The target was a bacterial kinase of the aminoglycoside phosphotransferase (APT) family.

Target sequence: MYTPAAEVDVPVDLVDRLVRSQHPDLAGPLTLVANGWDNVIYRLGTDLAVRLPRREVAVTLIVNEQRWMPVLAGYVEVALPVPVRAGVPGEGYPWPWTIAPWFEGTTVTEVPPSERAPLAPQLAAFMNQLHRPAPADAPPNPVRGVALPKRDQALRQRLPHLERREELLALWETLVDLPPWQGPPVWLHGDPHPGNLLVSGSGHGAHDGERAPGGGGGGPRNGERGASGGGRGVELAAVLDFGDLTSGDPATDLAAGWLVFDEKAREVFRAHVDADEVTWQRARGWALAMGSGLATFSADNPAMAAIGDHVLEQVLLG

Starting minibinder sequence: MSKTFTIEYKGKTFRFDADDSHNVEPFSDEEILEGIEALEVMSDTKEAYREYLRLQAEKKKRGI

In silico complex, binder last:
């Protein structure tokens, strides 16, 4: 996928001046980690990341992150990317920016689906803790948390190009018009796929250049690491990338049951989530919609394409 | 090299250029509102969500 051009260059000497002028107690060595869609990310020392918008559209996302991550960290036990410091415009840089904890680890994409079952109760606990009524000024998102029929036209444009398209369409038609969410809008992650779930206790960690861990959050200070490492299970260490944070139908996030798990582990996930059957059926619809997008648009990203293939297989299993 | 994408909605073509920070300034007020609707219905990509945010900011700036 093509990365858009930066509207503002963010070289290391600018970031050094910003940190020294605004947060001199945190000044230290800076290493460029990522120059992504929204932000440039520098590692600051060993334990921090500096996240700076490179395009104006990313400013809304950094502001939402700064406002809401501290609030959500009070709700959930798992570590979240909570800003340590907020930066303001300065040194000729025109936007807010963030200093956040650096998270070590690997994502669930590096854990085979058959080995993810230990995550099911842990992710369920996160969902139960997160999905509480959100305030009216929670960030809007037109494509997450909304009524499932709002995904119909986009889905129908994708289906002709997918494997097993007739089965997927037949399934969609049983799901799209299910009763809508009737509770208050709840807080949603909006994008709970394996790439946004950080694990510990996995033997797969080559850990140079993982871009998602550069996000902030609740690191070691905001919560205990999991229990001792005596078990062999994979442990959920953090939930990252709240760029799609919004409020709405909890079924959107419960699509994680298909995004993350095989059929057996999904049964465990469902058993630990506080949700009714109609909500689970809408979640299957959301998983189908998200999977169709991943399968269609991820040709240049093998890890995301694999998630798309997994999801579309899983929704047809139940 | 610029990155562009299009959305076909209600007989209109909406073209977005991710490399142009001012790509929405020439839009009329009606085109801003229609573009928001088109993005809400037709796309759920990260590119489209970024352009949705850009149009919402312009809507707010114009007071519409």
């Amino acid at each position: 996928m093509y990365t858009p051009a930066a509207e503002v260059d963010v070289p290391v000497d600018l970031v050094d001046r910003l940190v020294r002028s605004q947060h001199p107690d945190l000044a230290g060595p800076l290493t460029l980690v990522a120059n992504g869609w929204d932000n440039v990310i520098y590692r600051l020392g060993t334990d921090l990341a500096v996240r700076l918008p490179r395009r104006e559209v990313a400013v809304t996302l950094i502001v939402n992150e700064q406002r809401w991550m501290p609030v959500l960290a009070g709700y959930v036990e798992v570590a979240l990317p909570v800003p340590v410091r907020a930066g303001v415009p300065g040194e000729g840089y025109p936007w807010p920016w963030t200093i956040a904890p650096w998270f070590e680890g690997t994502t669930v994409t590096e854990v085979p689906p058959s080995e993810r079952a230990p995550l099911a109760p842990q992710l369920a606990a996160f969902m139960n803790q997160l999905h509480r009524p959100a305030p009216a000024d929670a960030p809007p998102n037109p494509v997450r948390g909304v009524a499932l029929p709002k995904r119909d036209q986009a889905l129908r444009q994708r289906l002709p190009h997918l494997e097993r398209r007739e089965e997927l369409l037949a399934l969609w038609e049983t799901l799209v018009d299910l009763p809508p969410w009737q509770g208050p809008p709840v807080w949603l992650h909006g994008d709970p796929h394996p790439g946004n779930l950080l694990v510990s206790g996995s033997g797969h960690g080559a850990h140079d250049g993982e871009r998602a861990p550069g996000g902030g959050g609740g690191g070691p200070r905001n919560g205990e690491r999991g229990a001792s490492g005596g078990g062999r299970g994979v442990e959920l260490a953090a939930v990252l990338d709240f760029g799609d944070l919004t409020s709405g139908d909890p079924a959107t996030d419960l699509a994680a049951g298909w995004l993350v798990f095989d059929e057996k582990a999904r049964e465990v996930f469902r058993a630990h989530v506080d949700a009714d059957e109609v909500t689970w059926q809408r979640a299957r619809g959301w998983a189908l919609a998200m999977g169709s997008g991943l399968a269609t648009f991820s040709a240049d990203n093998p890890a995301m394409a694999a998630i798309g293939d997994h999801v579309l297989e899983q929704v047809l299993l139940g | 090299m610029s990155k562009t994408f299009t959305i076909e909605y209600k007989g209109k073509t909406f073209r977005f250029d991710a490399d142009d920070s001012h790509n929405v300034e020439p839009f009329s007020d009606e085109e801003i509102l229609e573009g928001i609707e088109a993005l809400e219905v037709m796309s759920d990509t990260k590119e489209a969500y970024r352009e949705y945010l850009r149009l919402q900011a312009e809507k707010k700036k114009r007071g519409i």

All structures and outcomes here were computed predictions, and none was tested by experiment.

The first candidate carried the swap Y52M in the binder's second helix, where the tyrosine rested against P142 in a target loop. This swap was predicted to destabilize the complex. The binder could no longer be placed reliably on the target, leaving no new contacts to interpret. Flat aromatic rings often stack well on proline, and a flexible methionine may have been a poor substitute. The starting sequence remained the working design.

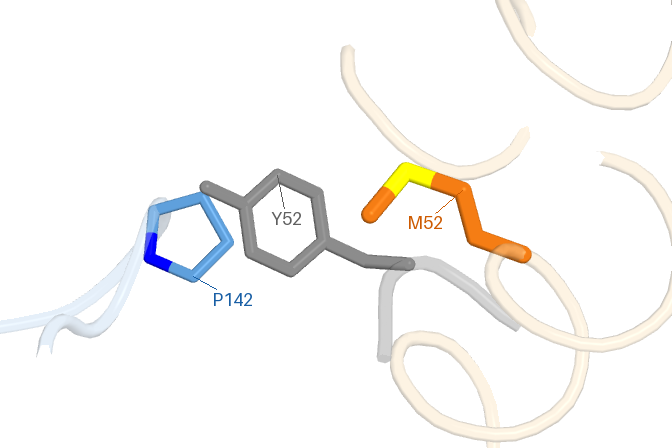
Y52M beside target P142, with the old side chain in gray, the new one in orange and the target in blue. Here and below, any dashes link polar atoms that lie close in one sampled model; the text counts only contacts that most of the models share.

E47F, also in the second helix, replaced a glutamate that lay against the target's W37. Predicted binding stayed about the same, and the swap was not kept. The phenylalanine still touched W37, while binder A18 picked up target Y2 and binder R50 no longer sat near the like-charged target R55. A ring and a long acidic side chain apparently served comparably well beside the tryptophan.

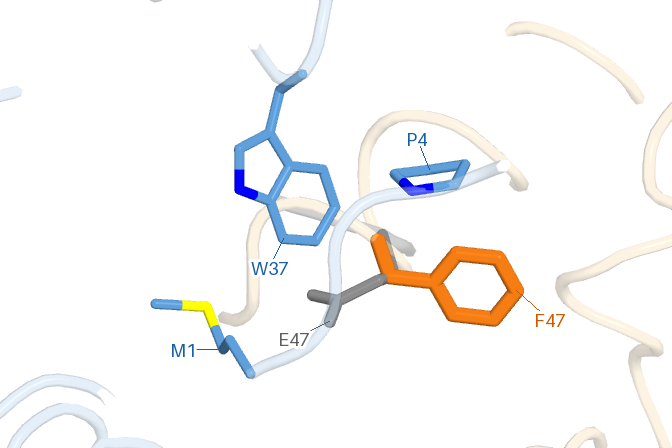
E47F with target residues M1, P4 and W37.

Farther along that helix, L53Y changed a leucine that met L61 on a target helix. The prediction was for diminished binding, and the leucine stayed. No dependable arrangement of the two chains emerged. Two leucines make a compact, oily contact, which may have had no room for a larger ring with a polar tip.

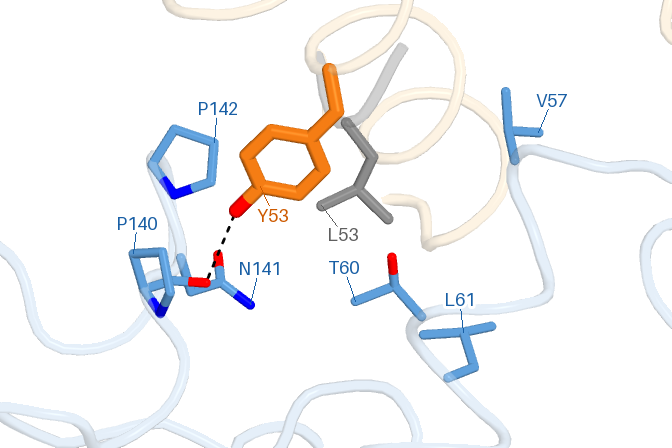
L53Y amid target residues V57, T60, L61 and P140 to P142.

D44G fell in the loop between the binder's helices, where the aspartate touched target V143 and formed a salt bridge with target R158. Glycine was predicted to destabilize the complex and was dropped. The binder's position became uncertain. Removing the side chain took away a charge partner for the arginine and probably loosened the loop, and either effect could have contributed.

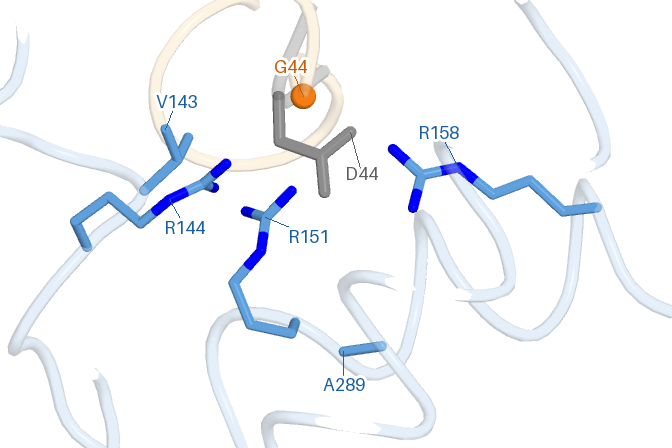
D44G with target residues V143, R144, R151, R158 and A289.

The next candidate was D19W+E40Y. In a binder loop, D19 hydrogen-bonded to the backbone of target A5; in the first helix, E40 leaned on target P142 and made a backbone hydrogen bond to target R151. Together the swaps were predicted to diminish binding, so neither was retained. The modelled placement was too doubtful to read contacts from. Trading two acids for bulky rings may have crowded the interface, but the effect could not be assigned to either swap.

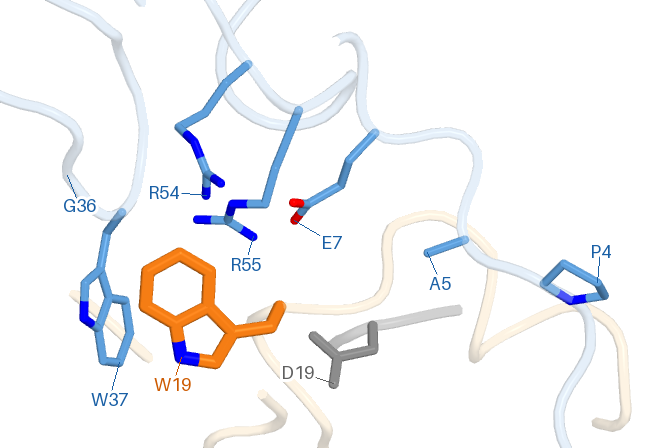
D19W with nearby target residues, including P4, A5, E7 and W37.

Y49F removed a single hydroxyl from the binder's second helix. The tyrosine had hydrogen-bonded to the backbone of target P140 and nestled against N141 and P142 of the same loop. This candidate was predicted to boost binding greatly, and it became the working design. The phenylalanine kept the contacts with N141 and P142 without the hydrogen bond. Burying a hydroxyl means stripping water from it, and this bond may not have repaid that cost, whereas the plain ring supplied the packing alone.

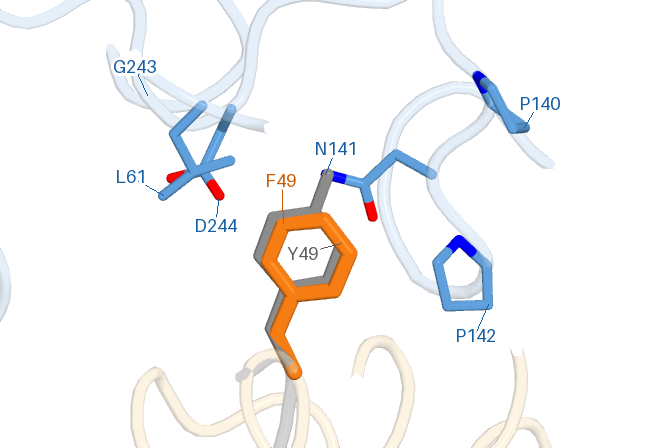
Y49F among target residues L61, P140, N141, P142, G243 and D244.

On that background, V41S+K46Y altered both binder helices. V41, in the first, touched target Q153, and K46, in the second, lay along target W37. The pair was predicted to destabilize the complex and was set aside. The serine only grazed target K150, while the tyrosine contacted target W37 and R211 and hydrogen-bonded to target D38. Losing the valine's packing or the lysine's charge might have outweighed these additions, though the two swaps were not tested separately.

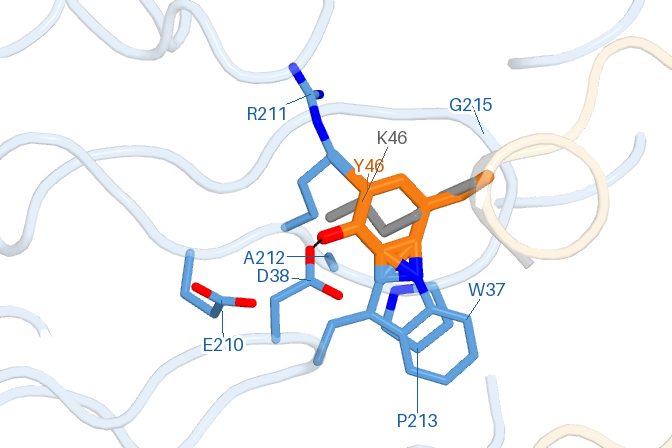
K46Y with surrounding target residues, including W37, D38 and R211.

A18Y put a large ring in a binder loop, where alanine had sat against target P4. Binding was predicted to diminish, so the working design kept its alanine. The tyrosine reached target W37 and made a backbone hydrogen bond to target R55. Elsewhere, binder D19 and S21 lost their packing against target A5 and E7, and a backbone hydrogen bond to target R151 passed from binder E40 to V41. The ring seemed to have gained its contacts by displacing its neighbors.

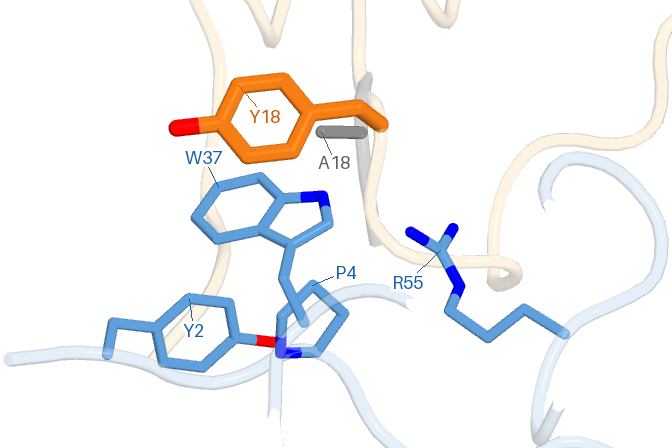
A18Y with target residues Y2, P4, W37 and R55.

K3I+E47M exchanged two charged residues for nonpolar ones. K3, near the binder's N-terminus, just brushed target Y2, and E47 lay against target W37. The combination was predicted to destabilize the complex and was not carried forward. The isoleucine found no consistent partner, while the methionine stayed on W37. The loss of the light Y2 contact or of either charge could have mattered, and the contacts did not settle which.

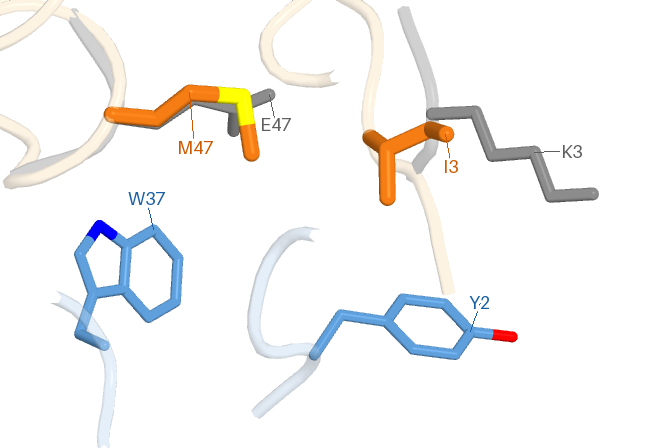
K3I+E47M with target residues Y2 and W37.

E47S shortened that same glutamate beside target W37, this time as a lone swap. Serine was predicted to diminish binding, and E47 remained. The new residue still touched W37, so the contacts offered no clear explanation. Since uncharged phenylalanine had been tolerated in the starting design, reduced surface against the tryptophan seemed a likelier cause than lost charge alone.

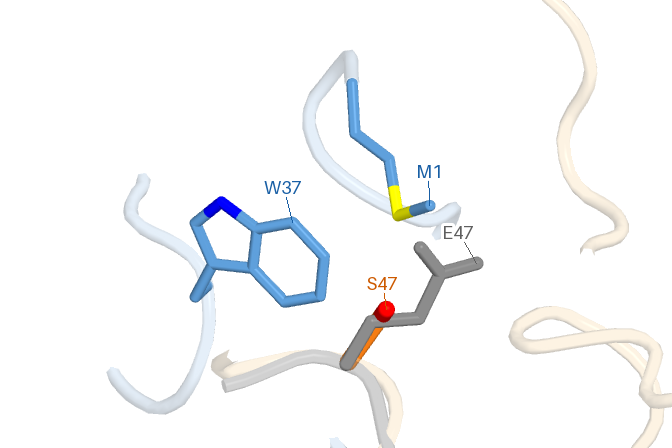
E47S beside target residues M1 and W37.

Y52W changed the second-helix tyrosine that rested on target P142. The swap was predicted to stabilize the complex, and it joined Y49F in the working design. The tryptophan covered both P140 and P142 of the target, while binder F49 traded its contact with target N141 for one with target L61. Taken with the methionine result, this suggested that the target's prolines favored a broad aromatic face at position 52.

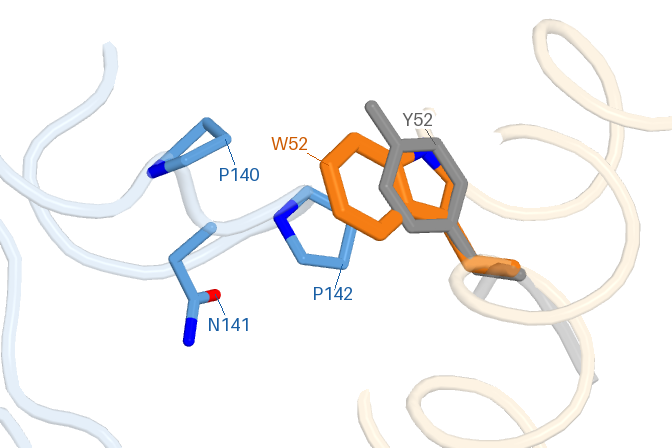
Y52W with target residues P140, N141 and P142.

K3N+S21P involved two binder loop positions facing the target's N-terminal stretch. In the current working design, K3 lay against target Y2, and S21 made only glancing contact with target E7. A boost in binding was predicted, and both swaps entered the working design. The asparagine stayed against Y2 and hydrogen-bonded to its backbone, and the proline settled onto E7. Binder F5 and E47 also reached target M1, and E47 gained a hydrogen bond to target W37, although binder R50 lost touch with target L61. The new backbone bond and a loop stiffened by proline were both plausible causes, but neither swap could be credited alone.

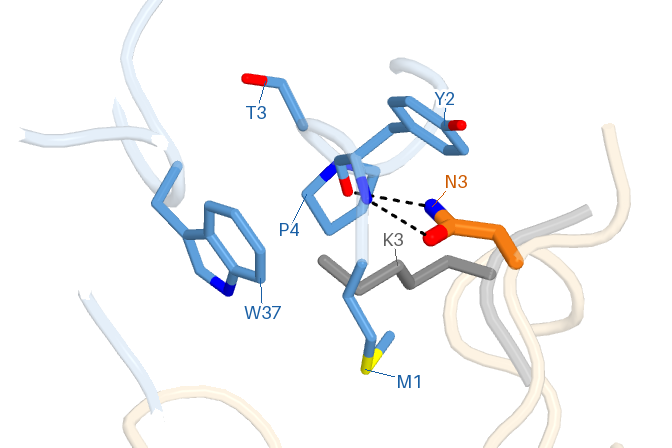
K3N with target residues M1, Y2, T3, P4 and W37.

V41L lengthened the first-helix side chain that touched target Q153. The predicted stability of the complex was essentially unchanged, so valine was retained. The leucine lay against target K150 instead, and its backbone hydrogen-bonded to that of target A154. One set of contacts along this target helix had apparently been exchanged for another of similar worth.

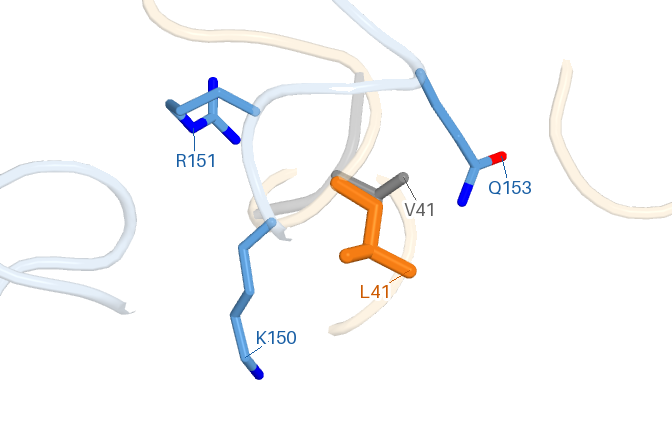
V41L with target residues K150, R151 and Q153.

D44E added one carbon to the acid between the binder's helices, which by then touched target V143 and formed salt bridges with target R144 and R158. It was predicted neither to boost nor to diminish binding appreciably, and the aspartate stayed. The glutamate paired with target R151 instead. Alongside the glycine result, this implied that the arginine cluster favored a negative charge but could accommodate it in more than one way.

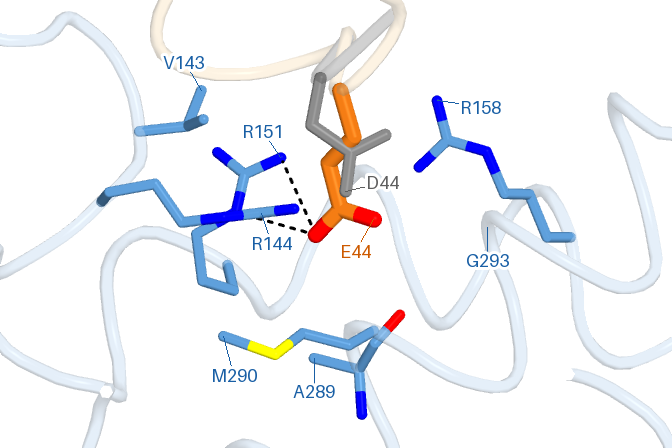
D44E with nearby target residues, including V143, R144, R151 and R158.

The best design overall carried K3N+S21P+Y49F+Y52W, which together were predicted to stabilize the complex greatly relative to the start.

Final sequence: MSNTFTIEYKGKTFRFDADDPHNVEPFSDEEILEGIEALEVMSDTKEAFREWLRLQAEKKKRGI

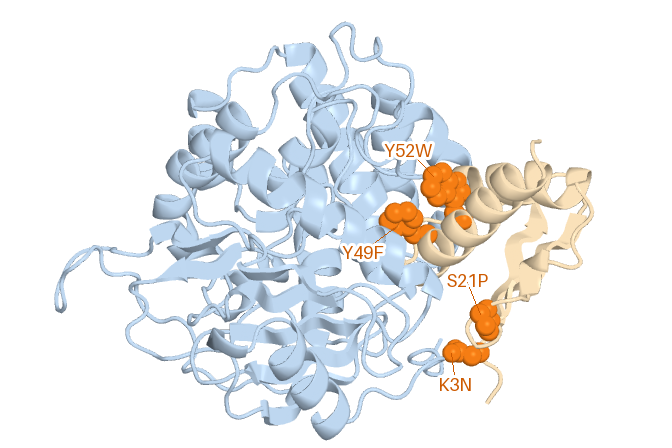
The whole final complex, with the target in pale blue, the binder in pale orange and the side chains of K3N+S21P+Y49F+Y52W as orange spheres.

Against this target, the predictions favored a largely nonpolar face on the binder's second helix, covering target P140, P142, V57 and L61. Binder position 49 did best with a ring lacking the hydroxyl, the largest gain from any candidate. Position 52 favored a broad aromatic side chain, and position 53 favored leucine over tyrosine. Between the helices, either acid at position 44 suited the target's R144, R151 and R158.

Around that core, the predictions favored a side chain larger than serine at binder position 47, next to target W37, and the pairing of asparagine at 3 with proline at 21 along the target's N-terminal stretch. Position 18 did better with a small residue, and 41 accepted valine or leucine. Binder R50 and R54 formed modelled salt bridges with target D38 and E7, but neither was varied, so their importance remained untested.

The predictions disfavored stripping the acid from binder position 44, giving up the ring at 52, and placing tyrosine at 18 or 53. They also disfavored D19W+E40Y, V41S+K46Y and K3I+E47M, each judged only as a pair. Hydrogen bonds alone were a poor guide: some candidates added one and lost predicted affinity, while the greatest predicted gain came from a swap that removed one.